A nanobody against FlhD from Ralstonia pickettii

The site on the flagellar transcriptional regulator FlhD posed a problem of mixed chemistry. One helical stretch carried several acidic side chains among polar and aliphatic ones, while another offered small and hydrophobic residues around a lysine. A binder had to cover the nonpolar surface without stripping water from charged groups and leaving them unpaired. Nothing was measured here; all structures and outcomes came from computational prediction.

Target sequence: MDTQDIVSEISELNLTYLMLAQQMLAKDRDAALFRLGISEELADILLTMSPAQIVKLASTNMMLCRFRFDDHAILGLVTQPHRDKGLQQSQMSILLARQAVEQIS

Starting nanobody: ELQLVESGGGLVQAGGSLTVSCAASGFTKRVLFSGWSRQAPGKERELVAAITKLGRTIYADTVKGRFTISRDNAKNTLYLQMNSLKPEDTAMYYCAKYLLEGSTILEYWGQGTQVTVSG

Structure prediction before any mutation:
Amino acid sequence: MDTQDIVSEISELNLTYLMLAQQMLAKDRDAALFRLGISEELADILLTMSPAQIVKLASTNMMLCRFRFDDHAILGLVTQPHRDKGLQQSQMSILLARQAVEQIS
Amino acid sequence: ELQLVESGGGLVQAGGSLTVSCAASGFTKRVLFSGWSRQAPGKERELVAAITKLGRTIYADTVKGRFTISRDNAKNTLYLQMNSLKPEDTAMYYCAKYLLEGSTILEYWGQGTQVTVSG
């Protein structure tokens, strides 16, 4: 996959995200805010965008969505150090005791 | 050379159906999406339907459920099937393609085909 194919895939993902976000906001704004993790100002803009505006925004060469979690320690526990299961379990217990992990309801 | 030629417009009675088509030449790479826009006299051009490289579609609310965008990649041809036509659908219909050149989005249109809905 070359650079041009990557930009095309980004545009497809962006379009799918924007269409889904707009549909969610139209159906149940409060649930959509929770699931999307966006500000009320951005949600109001997204809800009112025309199809032409959605297509133009989706055609950027930058991904519009980003990771919602900013705690890479939790992501690290999910992805690898399972070879040290004792340490991994201790780290998970500490994280759960000190802070809630964000859950999608 | 990049060219878009629309055809298939005409006069049709309300409730009828019509298919417009768009022949493209020279569009071999970097097309992000293709679409149909329309412009009635005294109004702004509006996007009616668009289709991405992977086949995802978006429609204006005013035509959703009545219009279908499709394409034939072997013929480099884009279609708009219009059903249950209303007088409000009367407009010049333009085929458009959006291309990525480097980091710039370029927009190309054809000359349009007239659709007139009577009754």

Residues were numbered sequentially along each chain, without an antibody numbering scheme. Each trial made one or two swaps in the template, meaning the best nanobody up to that point. The first template was the starting design, which could not be placed on FlhD with confidence.

Trial 1. Leu32Ser in CDR1 and Leu54Asp in CDR2 together gave a poorer predicted binder. Both swaps replaced a hydrophobic side chain with a polar one, and the aspartate added negative charge, a possible liability near an acidic helix. Neither design had a reliable pose, however, and the two effects could not be separated.

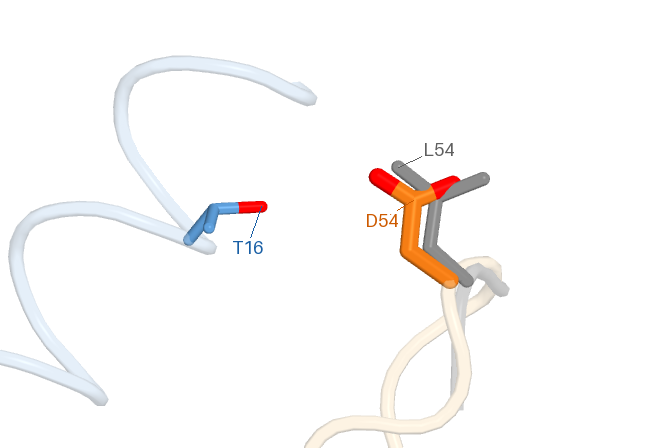
Leu54Asp near target Thr16, with the old binder laid onto the new pose, the old side chain in gray, the new one in orange and the target in blue. Each close-up shows one of several predicted models, with close polar atoms joined by dashes; some don't hold up in repeat predictions, and the text doesn't count them.

Trial 2. Lys53Ser, in CDR2, made the nanobody a poorer predicted binder than the template. A long, positively charged side chain gave way to a short hydroxyl-bearing one. Charge or reach may have mattered, but the placement was too uncertain to name a lost partner.

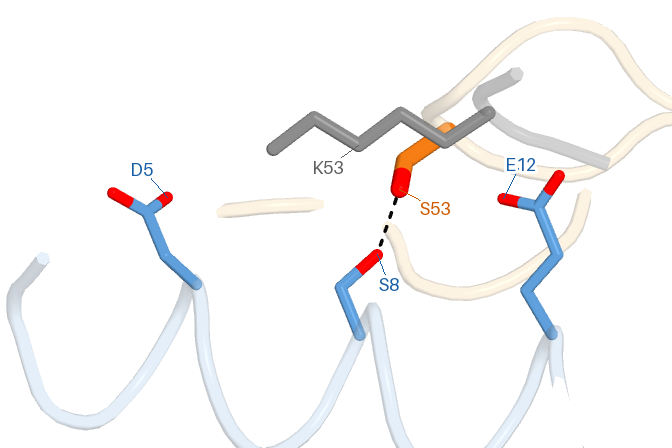
Lys53Ser with target Asp5, Ser8 and Glu12.

Trial 3. With Phe33Tyr in CDR1 and Leu54Arg in CDR2, the design was a poorer predicted binder. One swap added a hydroxyl to an aromatic ring and the other introduced a positive charge. No dependable contacts showed which was responsible, and the pair was dropped.

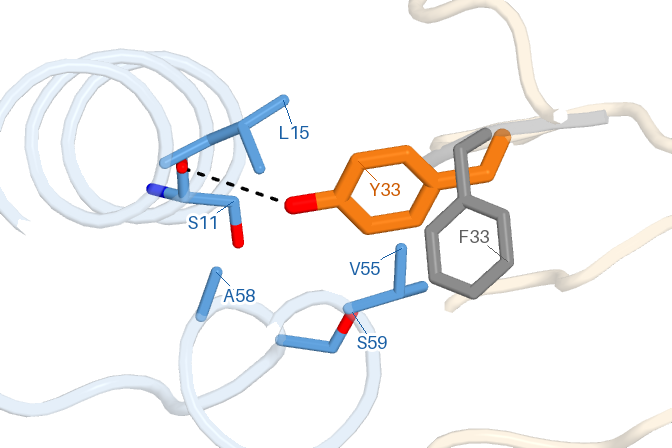
Phe33Tyr with target Ser11, Leu15, Val55, Ala58 and Ser59.

Trial 4. Arg56Ala in CDR2 produced a poorer predicted binder. Cutting arginine back to a methyl group removed both its charge and most of its packing surface. With the pose unresolved before and after, either loss could have been the cause.

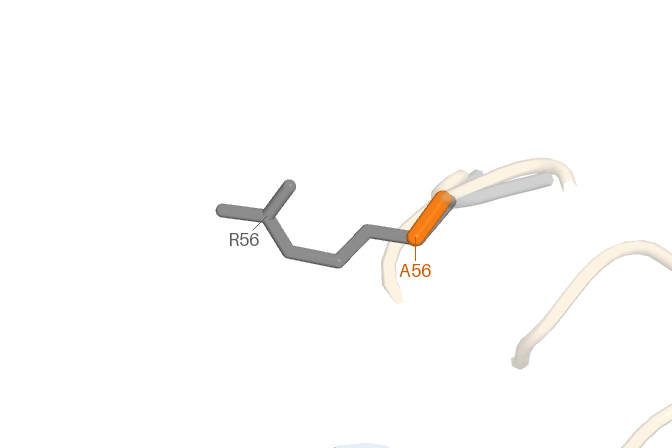
Arg56Ala, with the old binder laid onto the new pose and no target residue near enough to draw.

Trial 5. Ser103Tyr in CDR3 left predicted binding about where it was, so the template stayed. The much larger side chain did not settle the nanobody onto the target. Its small effect suggested a position that had room for bulk but gained little from it.

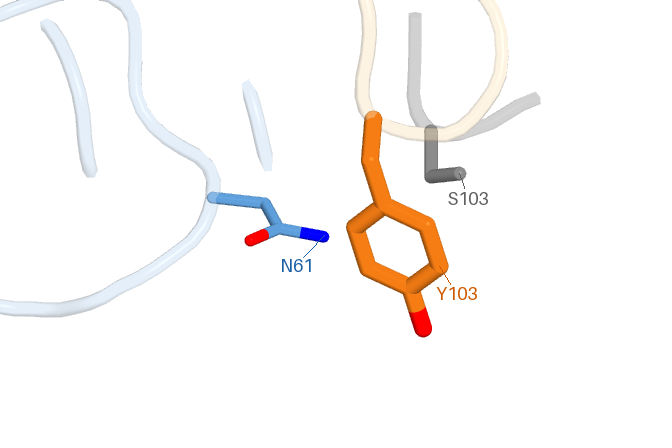
Ser103Tyr with target Asn61.

Trial 6. The CDR2 swap Arg56Asn yielded a poorer predicted binder. Asparagine could still form hydrogen bonds, but it was shorter and neutral. Polarity alone seemed unable to stand in for arginine, although no trustworthy contacts were available to confirm this.

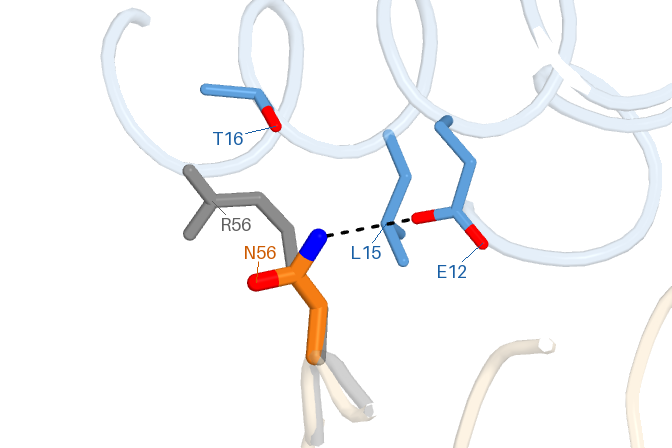
Arg56Asn with target Glu12, Leu15 and Thr16.

Trial 7. Arg56Thr, at the same position, was also a poorer predicted binder. Threonine held its hydroxyl and methyl groups close to the backbone and lacked both the reach and the charge of arginine. The docking remained uncertain.

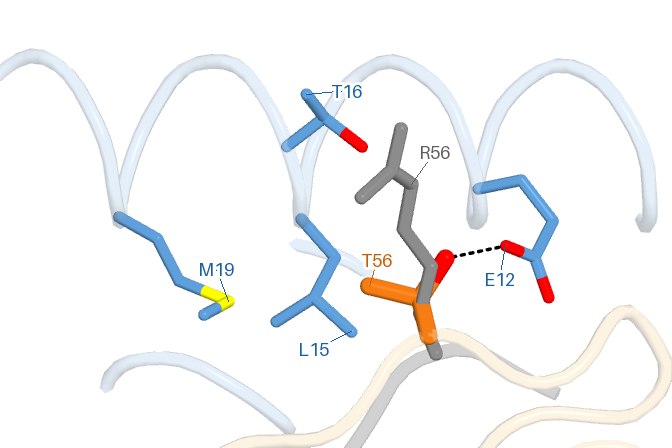
Arg56Thr with target Glu12, Leu15, Thr16 and Met19.

Trial 8. Phe33Tyr, made alone in CDR1, gave a poorer predicted binder. This swap could therefore have accounted for the result of trial 3, leaving the effect of Leu54Arg open. A hydroxyl is costly to bury without a partner, but in the absence of a firm pose that explanation was only a guess.

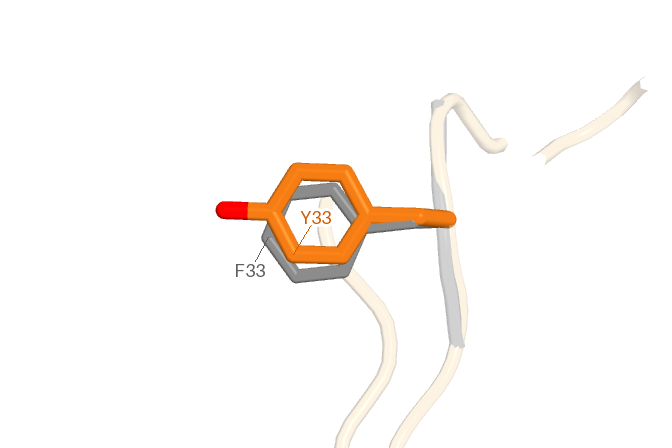
Phe33Tyr, with the old binder overlaid on the new pose and no target residue within drawing distance.

Trial 9. Arg56Phe in CDR2 was combined with Tyr98Phe in CDR3, and the result was a poorer predicted binder. The design lost a charge and a hydroxyl, leaving nonpolar rings at both positions, and still had no reliable placement. The outcome matched the earlier losses of binder Arg56, though Tyr98Phe could have contributed.

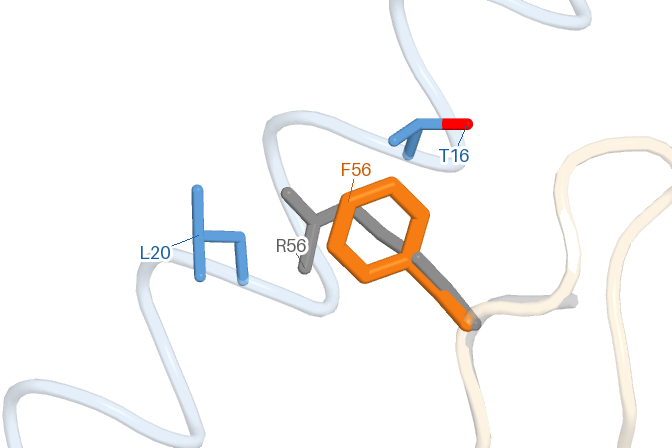
Arg56Phe with target Thr16 and Leu20, the old binder laid onto the new pose.

Trial 10. After Phe33Ser in CDR1, the nanobody was a poorer predicted binder. Again there were no contacts to rely on. Since removing the ring and adding a hydroxyl to it had both hurt, the position appeared to prefer a large, wholly nonpolar side chain.

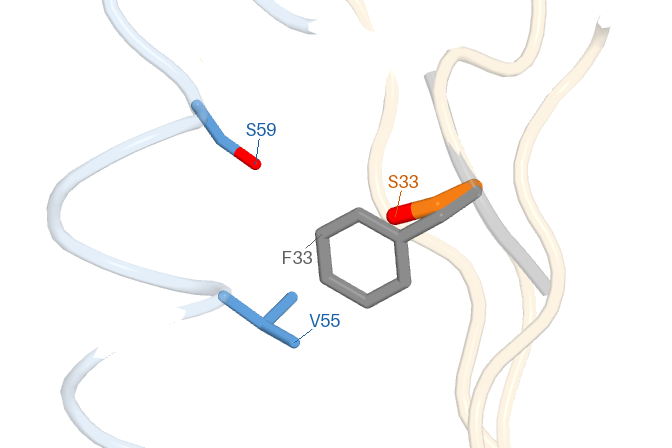
Phe33Ser with target Val55 and Ser59.

Trial 11. Arg30Asn in CDR1 made neither a better nor a poorer predicted binder, and it was not kept. The pose stayed undetermined. The same substitution had been harmful at binder position 56, which suggested that the location of an arginine mattered more than net charge.

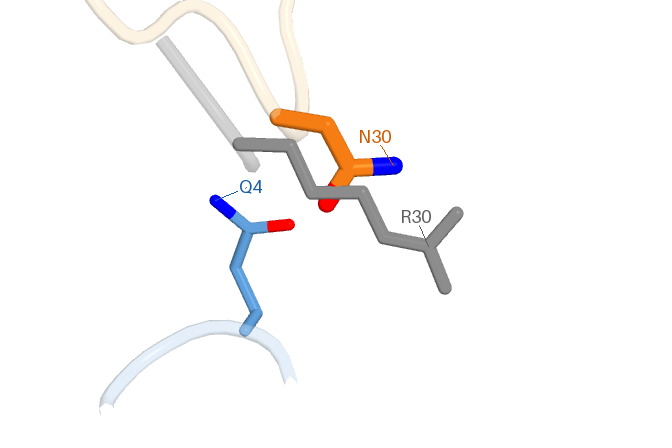
Arg30Asn with target Gln4.

Trial 12. Arg56Met in CDR2 resulted in a poorer predicted binder. Methionine preserved much of the length and flexibility of arginine but carried no charge. Every replacement tried here had lacked the guanidinium group, making it the likeliest missing feature, though the uncertain poses could not show its role.

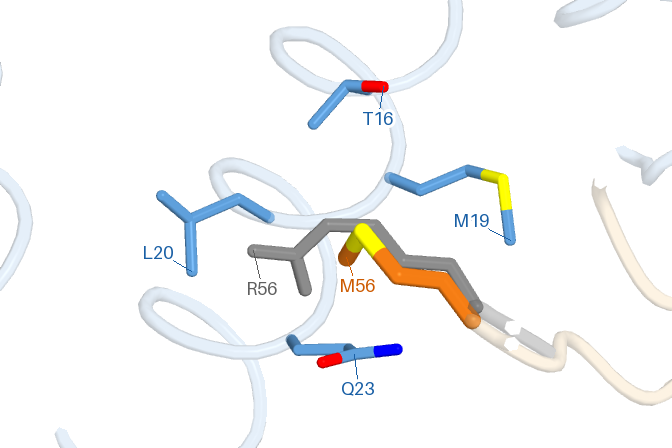
Arg56Met with target Thr16, Met19, Leu20 and Gln23, the old binder overlaid on the new pose.

Trial 13. Arg30Ser in CDR1 gave a predicted binder on a par with the template, and no more firmly placed. Like trial 11, it implied that this arginine was dispensable. The starting design remained the template.

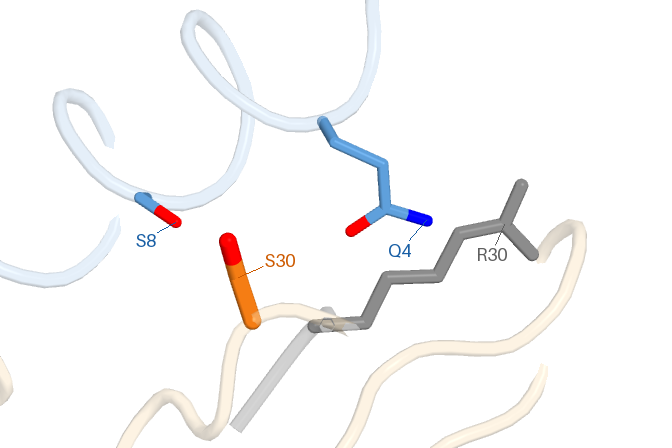
Arg30Ser with target Gln4 and Ser8.

Trial 14. Leu100Tyr in CDR3 made a better predicted binder, which became the template. The nanobody now adopted a pose definite enough to interpret. Its Tyr100 lay against target Val7 and Asn61 and formed a hydrogen bond to that asparagine. Tyrosine plausibly suited this spot because it offered a broad ring to the nonpolar valine along with a polar group that leucine lacked. By touching residues from both stretches of the site, it may have helped to fix the orientation.

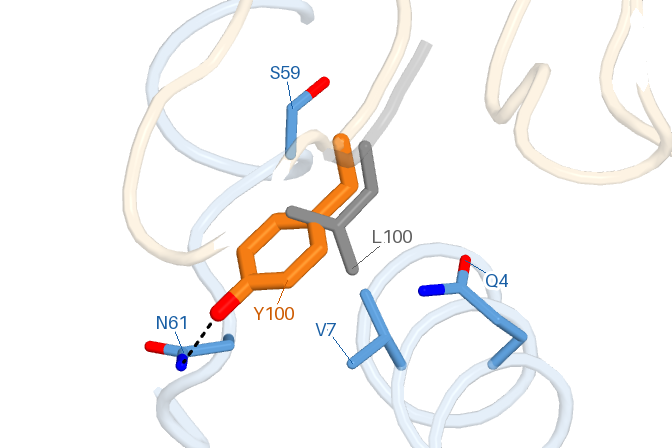
Leu100Tyr with target Gln4, Val7, Ser59 and Asn61.

Trial 15. Lys53Arg in CDR2 was a poorer predicted binder than the new template. Binder Lys53 had made a backbone hydrogen bond with target Glu12, and after the swap the nanobody could no longer be placed reliably. A backbone contact did not explain that sensitivity. Because the charge was unchanged, the larger, flatter tip of arginine may have fitted less well.

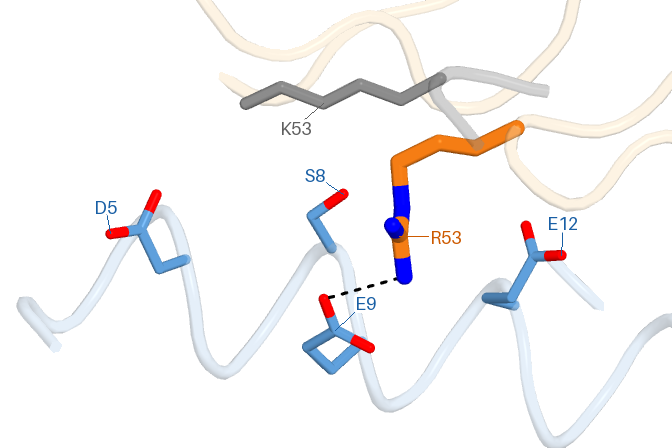
Lys53Arg with target Asp5, Ser8, Glu9 and Glu12.

Trial 16. Tyr98Ile in CDR3 gave a slightly better predicted binder and was carried forward. The tyrosine had rested on target Val55, whereas the isoleucine met target Ser59. Elsewhere, binder Phe33 lost its contact with target Ser11. A compact aliphatic side chain may have let the loops sit more comfortably, but this exchange of contacts gave no clear reason for the small gain.

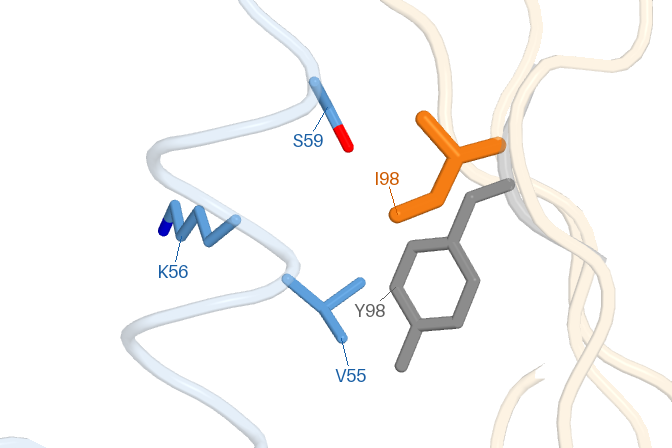
Tyr98Ile with target Val55, Lys56 and Ser59.

Trial 17. Pairing Leu32Pro in CDR1 with Lys53Arg in CDR2 led to a poorer predicted binder. In the template, Leu32 had covered target Val7, Ser8 and Ser59, while binder Lys53 had formed a salt bridge with target Asp5 and a backbone hydrogen bond with target Glu12. The variant docked differently, with both new residues against target Glu12 and the arginine forming a salt bridge to it. That ion pair apparently did not repay the lost contacts. Proline might have reshaped the loop, but Lys53Arg had already hurt alone, so the share due to proline was unknown.

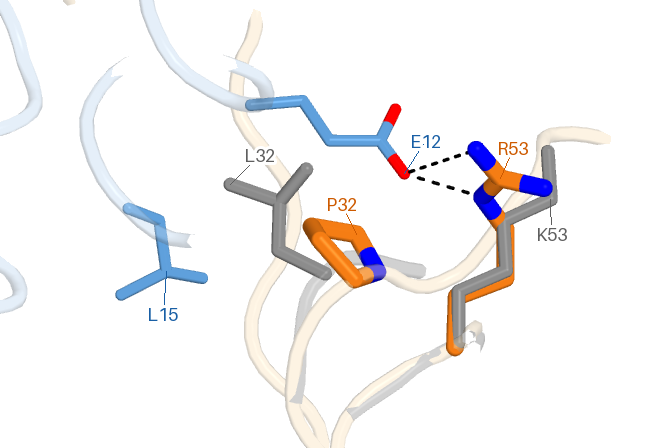
Leu32Pro and Lys53Arg with target Glu12 and Leu15, the old binder laid onto the new pose.

Trial 18. Arg30Gly in CDR1 and Leu54Arg in CDR2 together produced a far better predicted binder, and both were kept. Binder Arg30 had leaned on target Gln4 and shared a backbone hydrogen bond with it, whereas the glycine only grazed it. Binder Arg54 retained the leucine's packing and backbone hydrogen bond with target Glu12 and added a salt bridge to target Glu9. Nearby, binder Arg56 gave up its salt bridge with target Glu12 and gained contact with target Thr16, while binder Ile105 reached target Thr60. Placing a cation beside the acidic helix was a plausible source of the gain, and glycine may also have relaxed CDR1. Neither swap was tested alone, so the credit belonged to the pair.

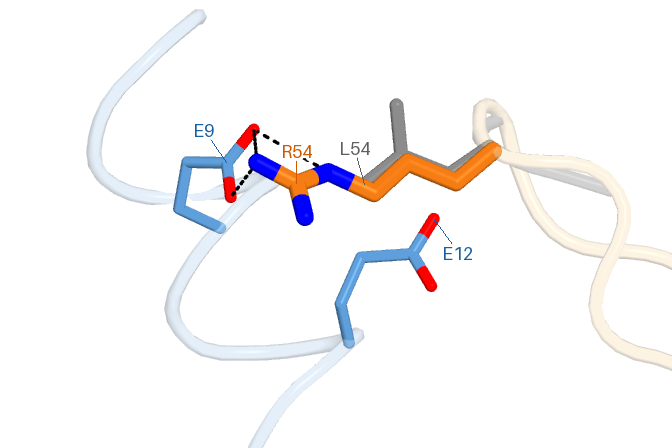
Leu54Arg with target Glu9 and Glu12.

The best design overall came from trial 18 and carried Arg30Gly, Leu54Arg, Tyr98Ile and Leu100Tyr. It was a far better predicted binder than the starting nanobody, although its interface was modelled with only moderate confidence.

Final nanobody: ELQLVESGGGLVQAGGSLTVSCAASGFTKGVLFSGWSRQAPGKERELVAAITKRGRTIYADTVKGRFTISRDNAKNTLYLQMNSLKPEDTAMYYCAKILYEGSTILEYWGQGTQVTVSG

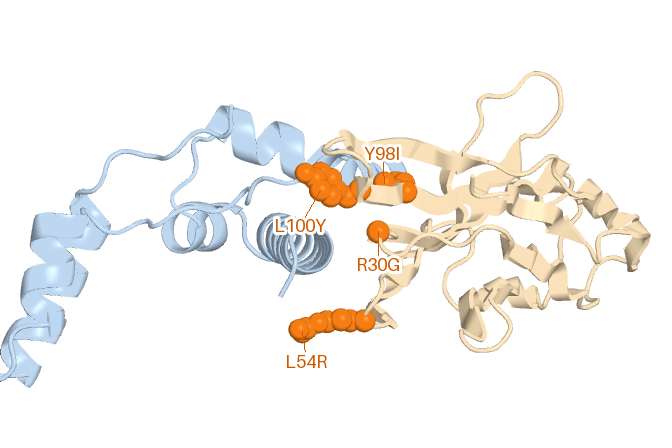
The whole final complex, with the target in pale blue, the binder in pale orange and the side chains that differ from the start as orange spheres.

The predictions favored a binder that met the acidic residues of FlhD with well-placed positive charges. In the final model, binder Lys29, Lys53 and Arg54 paired with target Asp2, Asp5 and Glu9, respectively. Target Glu12 was held by a hydrogen bond with binder Thr52 and by backbone hydrogen bonds with binder positions 53 and 54. On the other helix the charges were reversed, with binder Glu107 meeting target Lys56.

For the remaining surface, the predictions favored mostly aliphatic and aromatic side chains. Binder Leu32 spanned the two stretches, as did Phe33, which lay on target Leu15, Val55, Ala58 and Ser59. Binder Ile58 and the framework residue Leu47 covered the patch around target Pro51, and binder Ile98 and Ile105 met target Ser59. Binder Tyr100 ended up against target Thr3, Gln4 and Val7, with a backbone hydrogen bond to Gln4, so its earlier bond to target Asn61 did not appear essential. Binder positions 29, 47, 52, 58, 105 and 107 were never varied, and their roles rested on modelled contacts alone.

On the nanobody, the preferred set was thus phenylalanine at 33, lysine at 53, arginine at 56, tyrosine at 100 and, narrowly, isoleucine at 98, along with arginine at 54 in combination with glycine at 30. Positions 30 and 103 tolerated the single swaps tried on the starting design. The predictions argued against hydroxyl-bearing side chains at 33, neutral replacements at 56, and serine or even arginine at 53. Less firmly, because the evidence came only from paired swaps, they also disfavored serine or proline at 32 and an acidic side chain at 54.